Q: The target is a YCII-related domain-containing protein from Emcibacteraceae.

Target sequence: MNRYEVAIYNEAVRQAYAEGKKHPNYDKAWGDLRYLEVEAESEEDALRIVEKHHPPRHGFIIGDIMLLKEFID

Starting nanobody, numbered sequentially along the chain: QVQLQESGGGLVQAGGSLRLSCAASGRTSSLRAVGWFRQAPGKEREFVATIILIDGSTYYTDSVKGRFTISRDNAKNTVYLQMNSLKPDDTAVYYCAATHSATYKWNPPEIRIYWGQGTQVTVSS

The two are predicted to dock like this:
Amino acid sequence: MNRYEVAIYNEAVRQAYAEGKKHPNYDKAWGDLRYLEVEAESEEDALRIVEKHHPPRHGFIIGDIMLLKEFID
Amino acid sequence: QVQLQESGGGLVQAGGSLRLSCAASGRTSSLRAVGWFRQAPGKEREFVATIILIDGSTYYTDSVKGRFTISRDNAKNTVYLQMNSLKPDDTAVYYCAATHSATYKWNPPEIRIYWGQGTQVTVSS
Repeated sequence: MNRYEVAIYNEAVRQAYAEGKKHPNYDKAWGDLRYLEVEAESEEDALRIVEKHHPPRHGFIIGDIMLLKEFID
Repeated sequence: QVQLQESGGGLVQAGGSLRLSCAASGRTSSLRAVGWFRQAPGKEREFVATIILIDGSTYYTDSVKGRFTISRDNAKNTVYLQMNSLKPDDTAVYYCAATHSATYKWNPPEIRIYWGQGTQVTVSS
């Protein structure tokens, strides 16, 4: 089990607010890059977890993923 | 920790074909898209093609549609660009690119892009 940091934002939100509109489902803050911490067994599992809650079809863009720490128990 | 290595470039006569390869190594299981870009002397690097790894969807710039095909071989961690009906205007250094986002739009600055070193393609008239 490892801890990952996933950089993410919503491009559809960013474009809506740049055009003076609102996004129907996500607030303005999602147009800015955020960093989510995820515990997972691998980098791919971490990404899969993030994509489940923040799917690409809803406008989410993964910027980067980093291993923060390996847990040795 | 992703390394990309292009191969398959060279000199070819107009109307000919080449197949470029992009071999990925390192932590590749979190990659979601692979693309090809090209840069001619004195010009900016331009998008050529993308394949989305999770579903195999492909996207091409208009000038290469019908002539170029992007494909993949998951067993070898390799993506290909088949280039047919080559024109002198296709002369460029071709770069492989990869990213963690399932996107064909590579321009947002937040997207981490891993670049290959490039391979020269020269199409003689």

All structures and effects on binding described here are computed by a model, not measured in a laboratory.

What does S to G at position 101, in the binder's CDR3, do?

A: Computed binding goes up. The serine packs against the target's I62 and hydrogen-bonds to its backbone, whereas glycine pairs with I62 backbone to backbone. Binder residues I54, T103 and K105 gain contacts with the target's P56, I61 and Q15 respectively, while binder I111 leaves I61. Shedding the side chain probably lets the loop settle against this strand. This mutant becomes the running best.

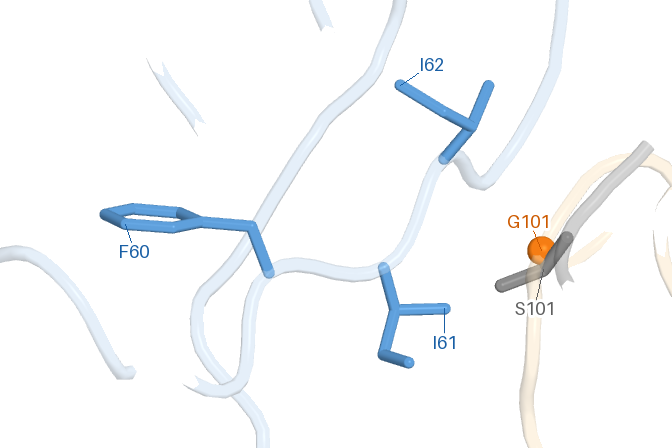
S to G at position 101 beside target F60, I61 and I62, with the old side chain gray, the new one orange and target residues blue. These views use one predicted model apiece and draw its polar contacts as dashes; the description keeps to bonds found in a majority of the models.

Q: What about N to Q at position 107, also in CDR3?

A: The predicted effect is negative. Neither amide side chain keeps a steady hold on the target, so the contacts do not explain the drop. N107 stays.

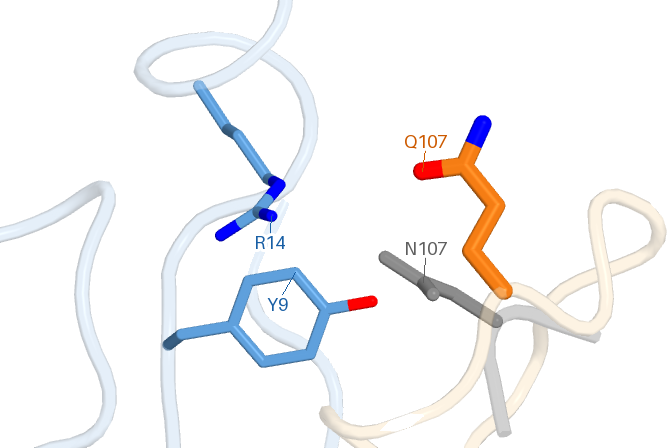
N to Q at position 107, with target Y9 and R14.

Q: And G to A at position 101?

A: It is inferior by the score. The backbone bond to target I62 survives, but the three contacts that arrived with glycine disappear, and binder I111 returns to target I61. Even a methyl group seems enough to undo the loop's new fit, so glycine remains.

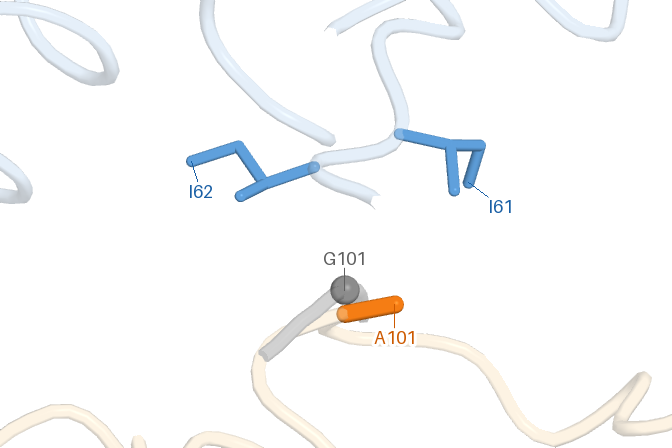
G to A at position 101, with target I61 and I62.

Q: How does R to Q at position 27, in CDR1, fare with H to Y at position 100, in CDR3?

A: Computed binding falls sharply, and the model cannot place the mutant with confidence. In the running best, R27 only grazes the target's E43, while H100 rests on its I62 and I65. Crowding by the larger tyrosine is plausible, but the two mutations are not separated. Neither is kept.

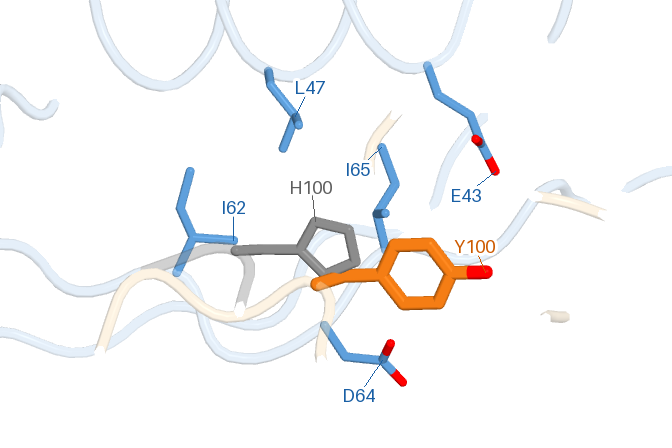
H to Y at position 100, with target E43, L47, I62, D64 and I65.

Q: What happens with K to Y at position 105, in CDR3?

A: Computed binding goes down. Both side chains lie against the target's helical E11, but only lysine also hydrogen-bonds to its Q15. A flexible, positive side chain appears to suit this polar, acidic spot better than a ring, and K105 is retained.

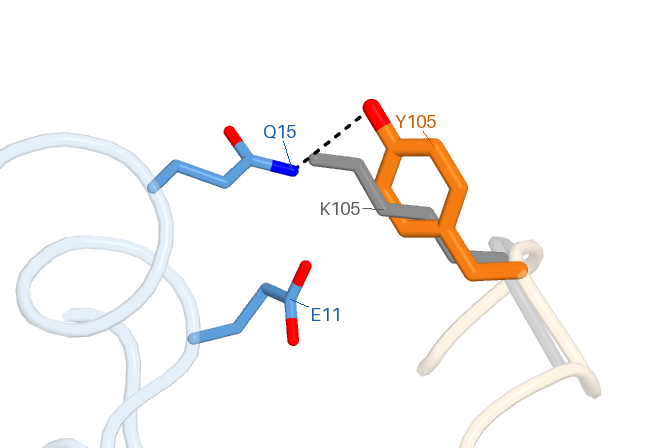
K to Y at position 105, with target E11 and Q15.

Q: And E to Y at position 110, further along that loop?

A: This mutant is superior by the score and takes over as the running best. Glutamate forms a salt bridge with target R14 and touches L33. Tyrosine gives up the bridge but packs against the target's Y9, R14 and L33, and binder S30 gains contact with target L47. The ring's broad surface probably outweighs the lost charge pair.

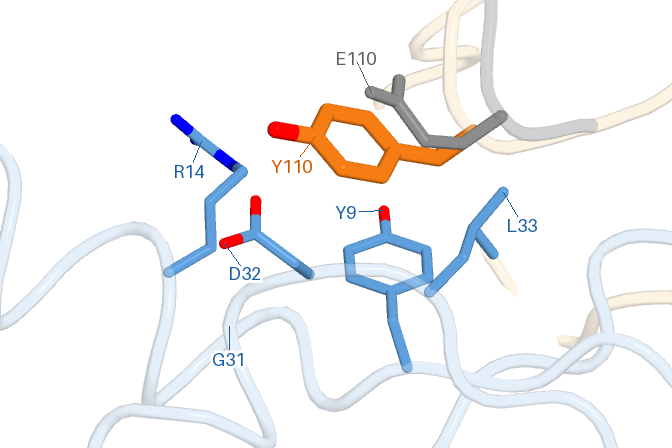
E to Y at position 110, with target Y9, R14, G31, D32 and L33.

Q: What comes of S to R at position 29, in CDR1, with P to K at position 109, in CDR3?

A: The predicted effect is positive, and both mutations enter the running best. The contacts hardly change: arginine, like serine, sits against target E44, and lysine, like proline, just brushes target L33. Added positive charge may suit the acidic surface around E44, but neither mutation can be credited alone.

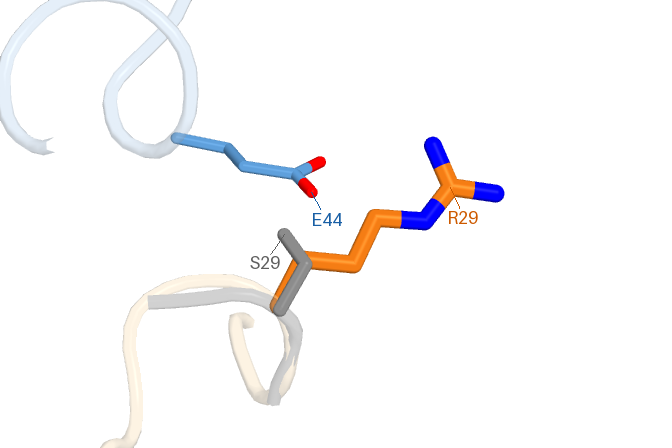
S to R at position 29, with target E44.

Q: How about T to I at position 103, in CDR3?

A: The predicted effect is strongly negative, with no reliable binding arrangement. Threonine packs on the target's I61, which might seem to invite a more hydrophobic partner. Isoleucine, however, is larger and lacks the hydroxyl, and either difference could matter. T103 stays.

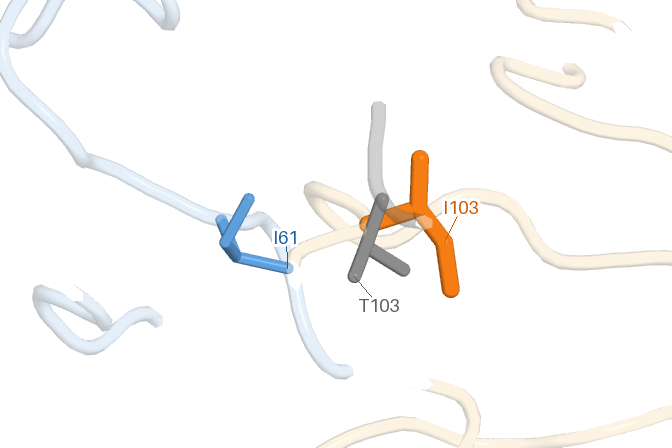
T to I at position 103, overlaid on the earlier design's pose, with target I61.

Q: What of R to T at position 29 together with Y to G at position 110?

A: Computed binding drops, so both are discarded. Threonine still meets target E44, but glycine only skims the patch where tyrosine now covers target Y9, R14, D32 and L33. Binder K105 loses a salt bridge it has in the running best, to target E11, although binder R27 and K109 pick up contacts with target E43 and R14. The missing ring is a likely cause, though position 29 may contribute.

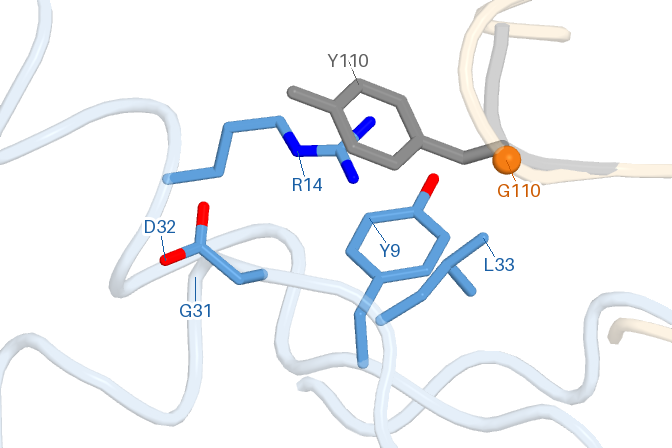
Y to G at position 110, with target Y9, R14, G31, D32 and L33.

Q: And K to D at position 105 with R to K at position 112, both in CDR3?

A: By the score, the pair is inferior and is set aside. Aspartate finds a salt bridge with target R14, but replaces lysine's bonds to E11 and Q15 with a negative charge close to E11. Like arginine, K112 bonds to the backbone of target G63 and packs on D64. Binder T103 gains a hydrogen bond to target E11, while binder A102 leaves target P56. Repulsion at 105 is the likelier cause, though it is not isolated.

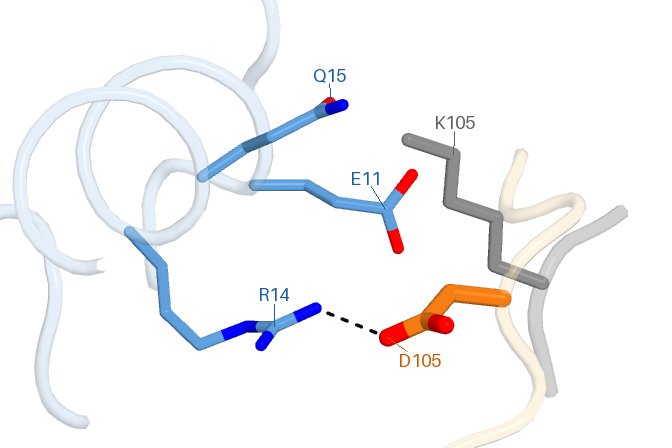
K to D at position 105, with target E11, R14 and Q15.

Q: What does G to L at position 101 do?

A: Computed binding plunges, and no dependable pose emerges. Glycine holds its backbone against that of target I62, apparently leaving little room for a side chain. That fits the milder penalties for serine and alanine. Glycine is kept.

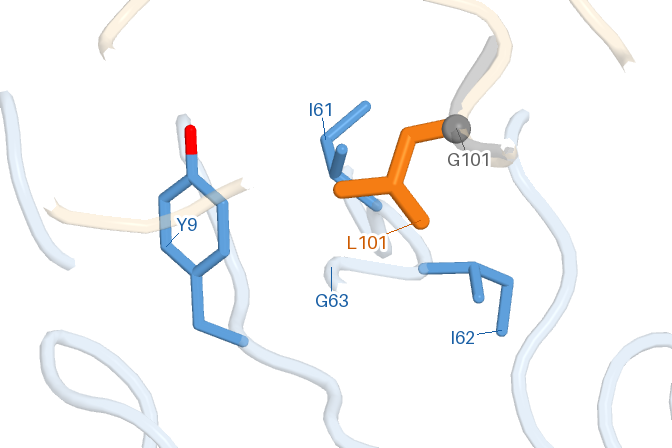
G to L at position 101, overlaid on the earlier design's pose, with target Y9, I61, I62 and G63.

Q: How does H to Y at position 100 fare alongside T to L at position 103?

A: This mutant is far inferior by the score, and its placement is uncertain. The original residues lie on the target's I62 and I65 and on its I61, respectively, and both replacements add bulk there. Each echoes an earlier loss, so either could be responsible. Neither goes forward.

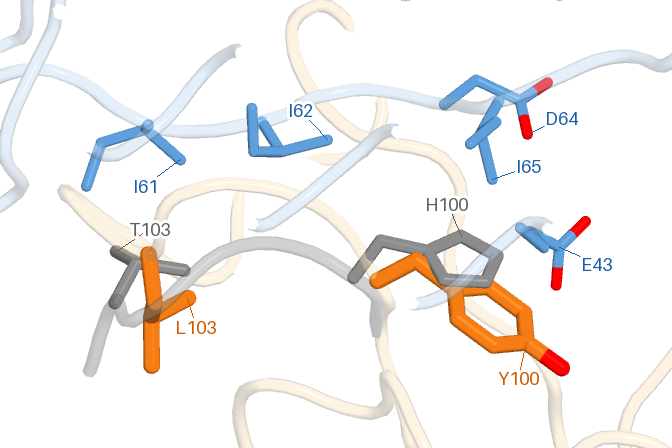
H to Y at position 100 and T to L at position 103, overlaid on the earlier design's pose, with target E43, I61, I62, D64 and I65.

Q: And R to K at position 29?

A: Computed binding is essentially unchanged. Lysine lies against target E44 as arginine does, suggesting that either long, positive side chain serves. The running best keeps R29.

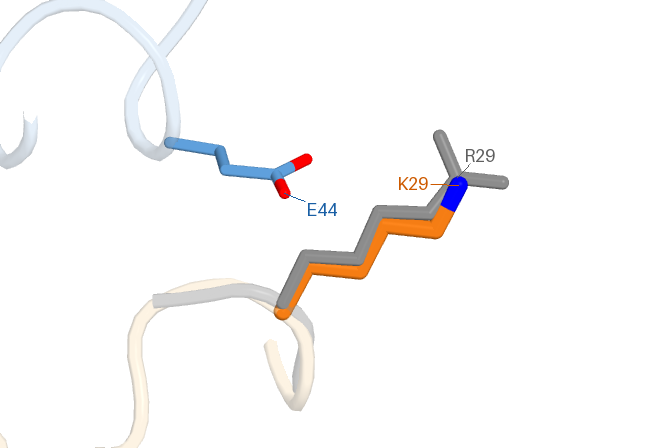
R to K at position 29, with target E44.

Q: What about R to N at position 27 with I to L at position 54, in CDR2?

A: The predicted effect is about neutral, and the running best stands. Arginine's salt bridge to target E43, present in this design, fades to a faint touch, as does the packing of position 54 on target P56. Binder R32 also slips off target L47. These contacts seem dispensable, which hints that H to Y at position 100 drove the earlier loss when paired with a mutation at 27.

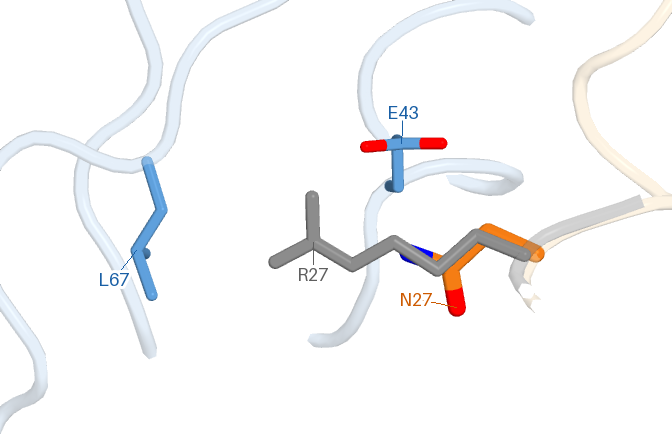
R to N at position 27, with target E43 and L67.

Q: What follows from R to H at position 32, in CDR1, plus G to N at position 101?

A: Computed binding goes down steeply, leaving no trustworthy pose, and both are rejected. R32 packs along the target helix at L47 and E51 and forms a salt bridge with E51, which a shorter, mostly neutral histidine would struggle to match. Yet asparagine at the apparently cramped position 101 could explain the loss alone.

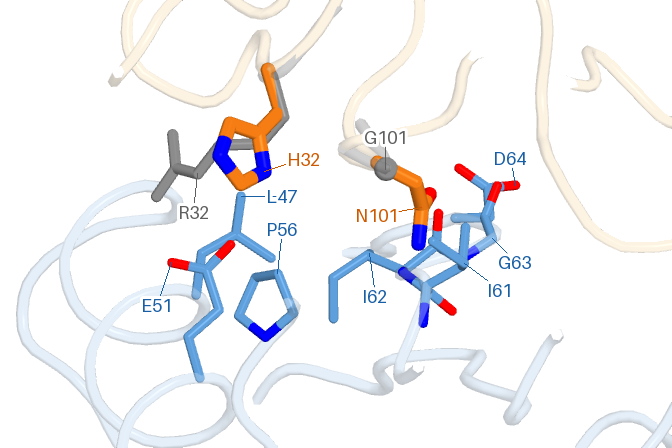
R to H at position 32 and G to N at position 101, overlaid on the earlier design's pose, with target L47, E51, P56, I61, I62, G63 and D64.

Q: And R to K at position 32 with H to G at position 100?

A: The predicted effect is heavily negative, with no convincing fit to the target, so neither is adopted. Lysine retains the charge that pairs with target E51 but has less reach, and glycine removes the ring that covers target I62 and I65. Their shares of the loss cannot be separated.

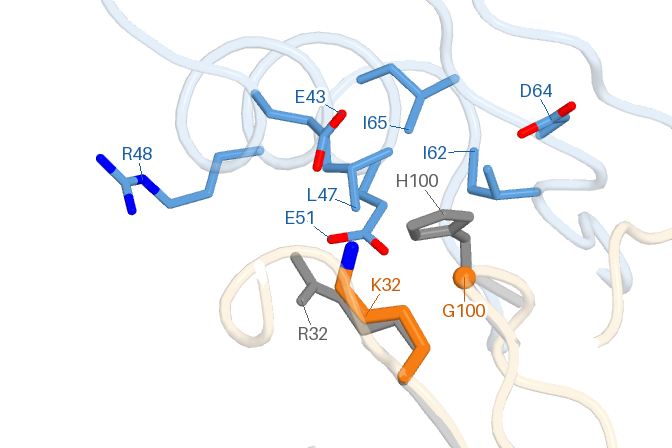
R to K at position 32 and H to G at position 100, overlaid on the earlier design's pose, with target E43, L47, R48, E51, I62, D64 and I65.

Q: Which design is best overall?

A: The one carrying S to R at position 29, S to G at position 101, P to K at position 109 and E to Y at position 110. It is far superior to the start by the score, and its interface is predicted with confidence.

Its sequence: QVQLQESGGGLVQAGGSLRLSCAASGRTRSLRAVGWFRQAPGKEREFVATIILIDGSTYYTDSVKGRFTISRDNAKNTVYLQMNSLKPDDTAVYYCAATHGATYKWNPKYIRIYWGQGTQVTVSS

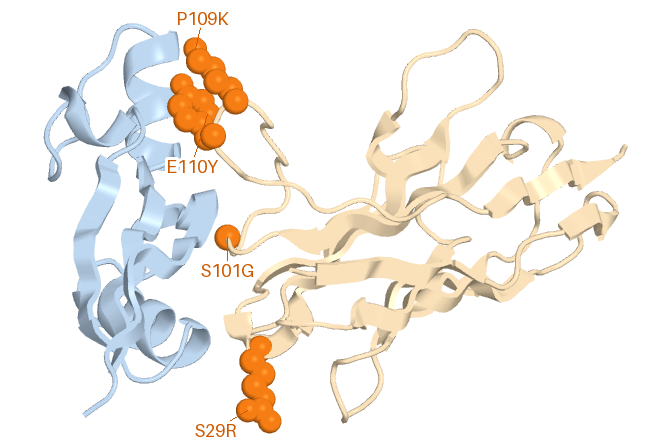
The whole final complex, with the target pale blue, the binder pale orange and side chains that differ from the start as orange spheres.

Q: What does this target want from a binder?

A: The predictions favor a CDR3 fitted closely to the target strand from I61 to I65. Binder G101 and R112 make backbone bonds to target I62 and G63, while H100 and T103 pack against the strand's isoleucines. They also favor an aromatic ring at binder position 110, over target Y9, R14 and L33, and lysine at 105, by target E11 and Q15.

In CDR1, positive side chains face the target's acidic helix, with R32 at E51 and arginine or lysine at position 29 by E44. Binder positions 27 and 54 look more tolerant.

The predictions argue against any side chain at 101, bulkier hydrophobic residues at 103, tyrosine or an acid at 105, and glutamine at 107. H100 and R32 are best preserved too, although the evidence for each comes only from paired mutations.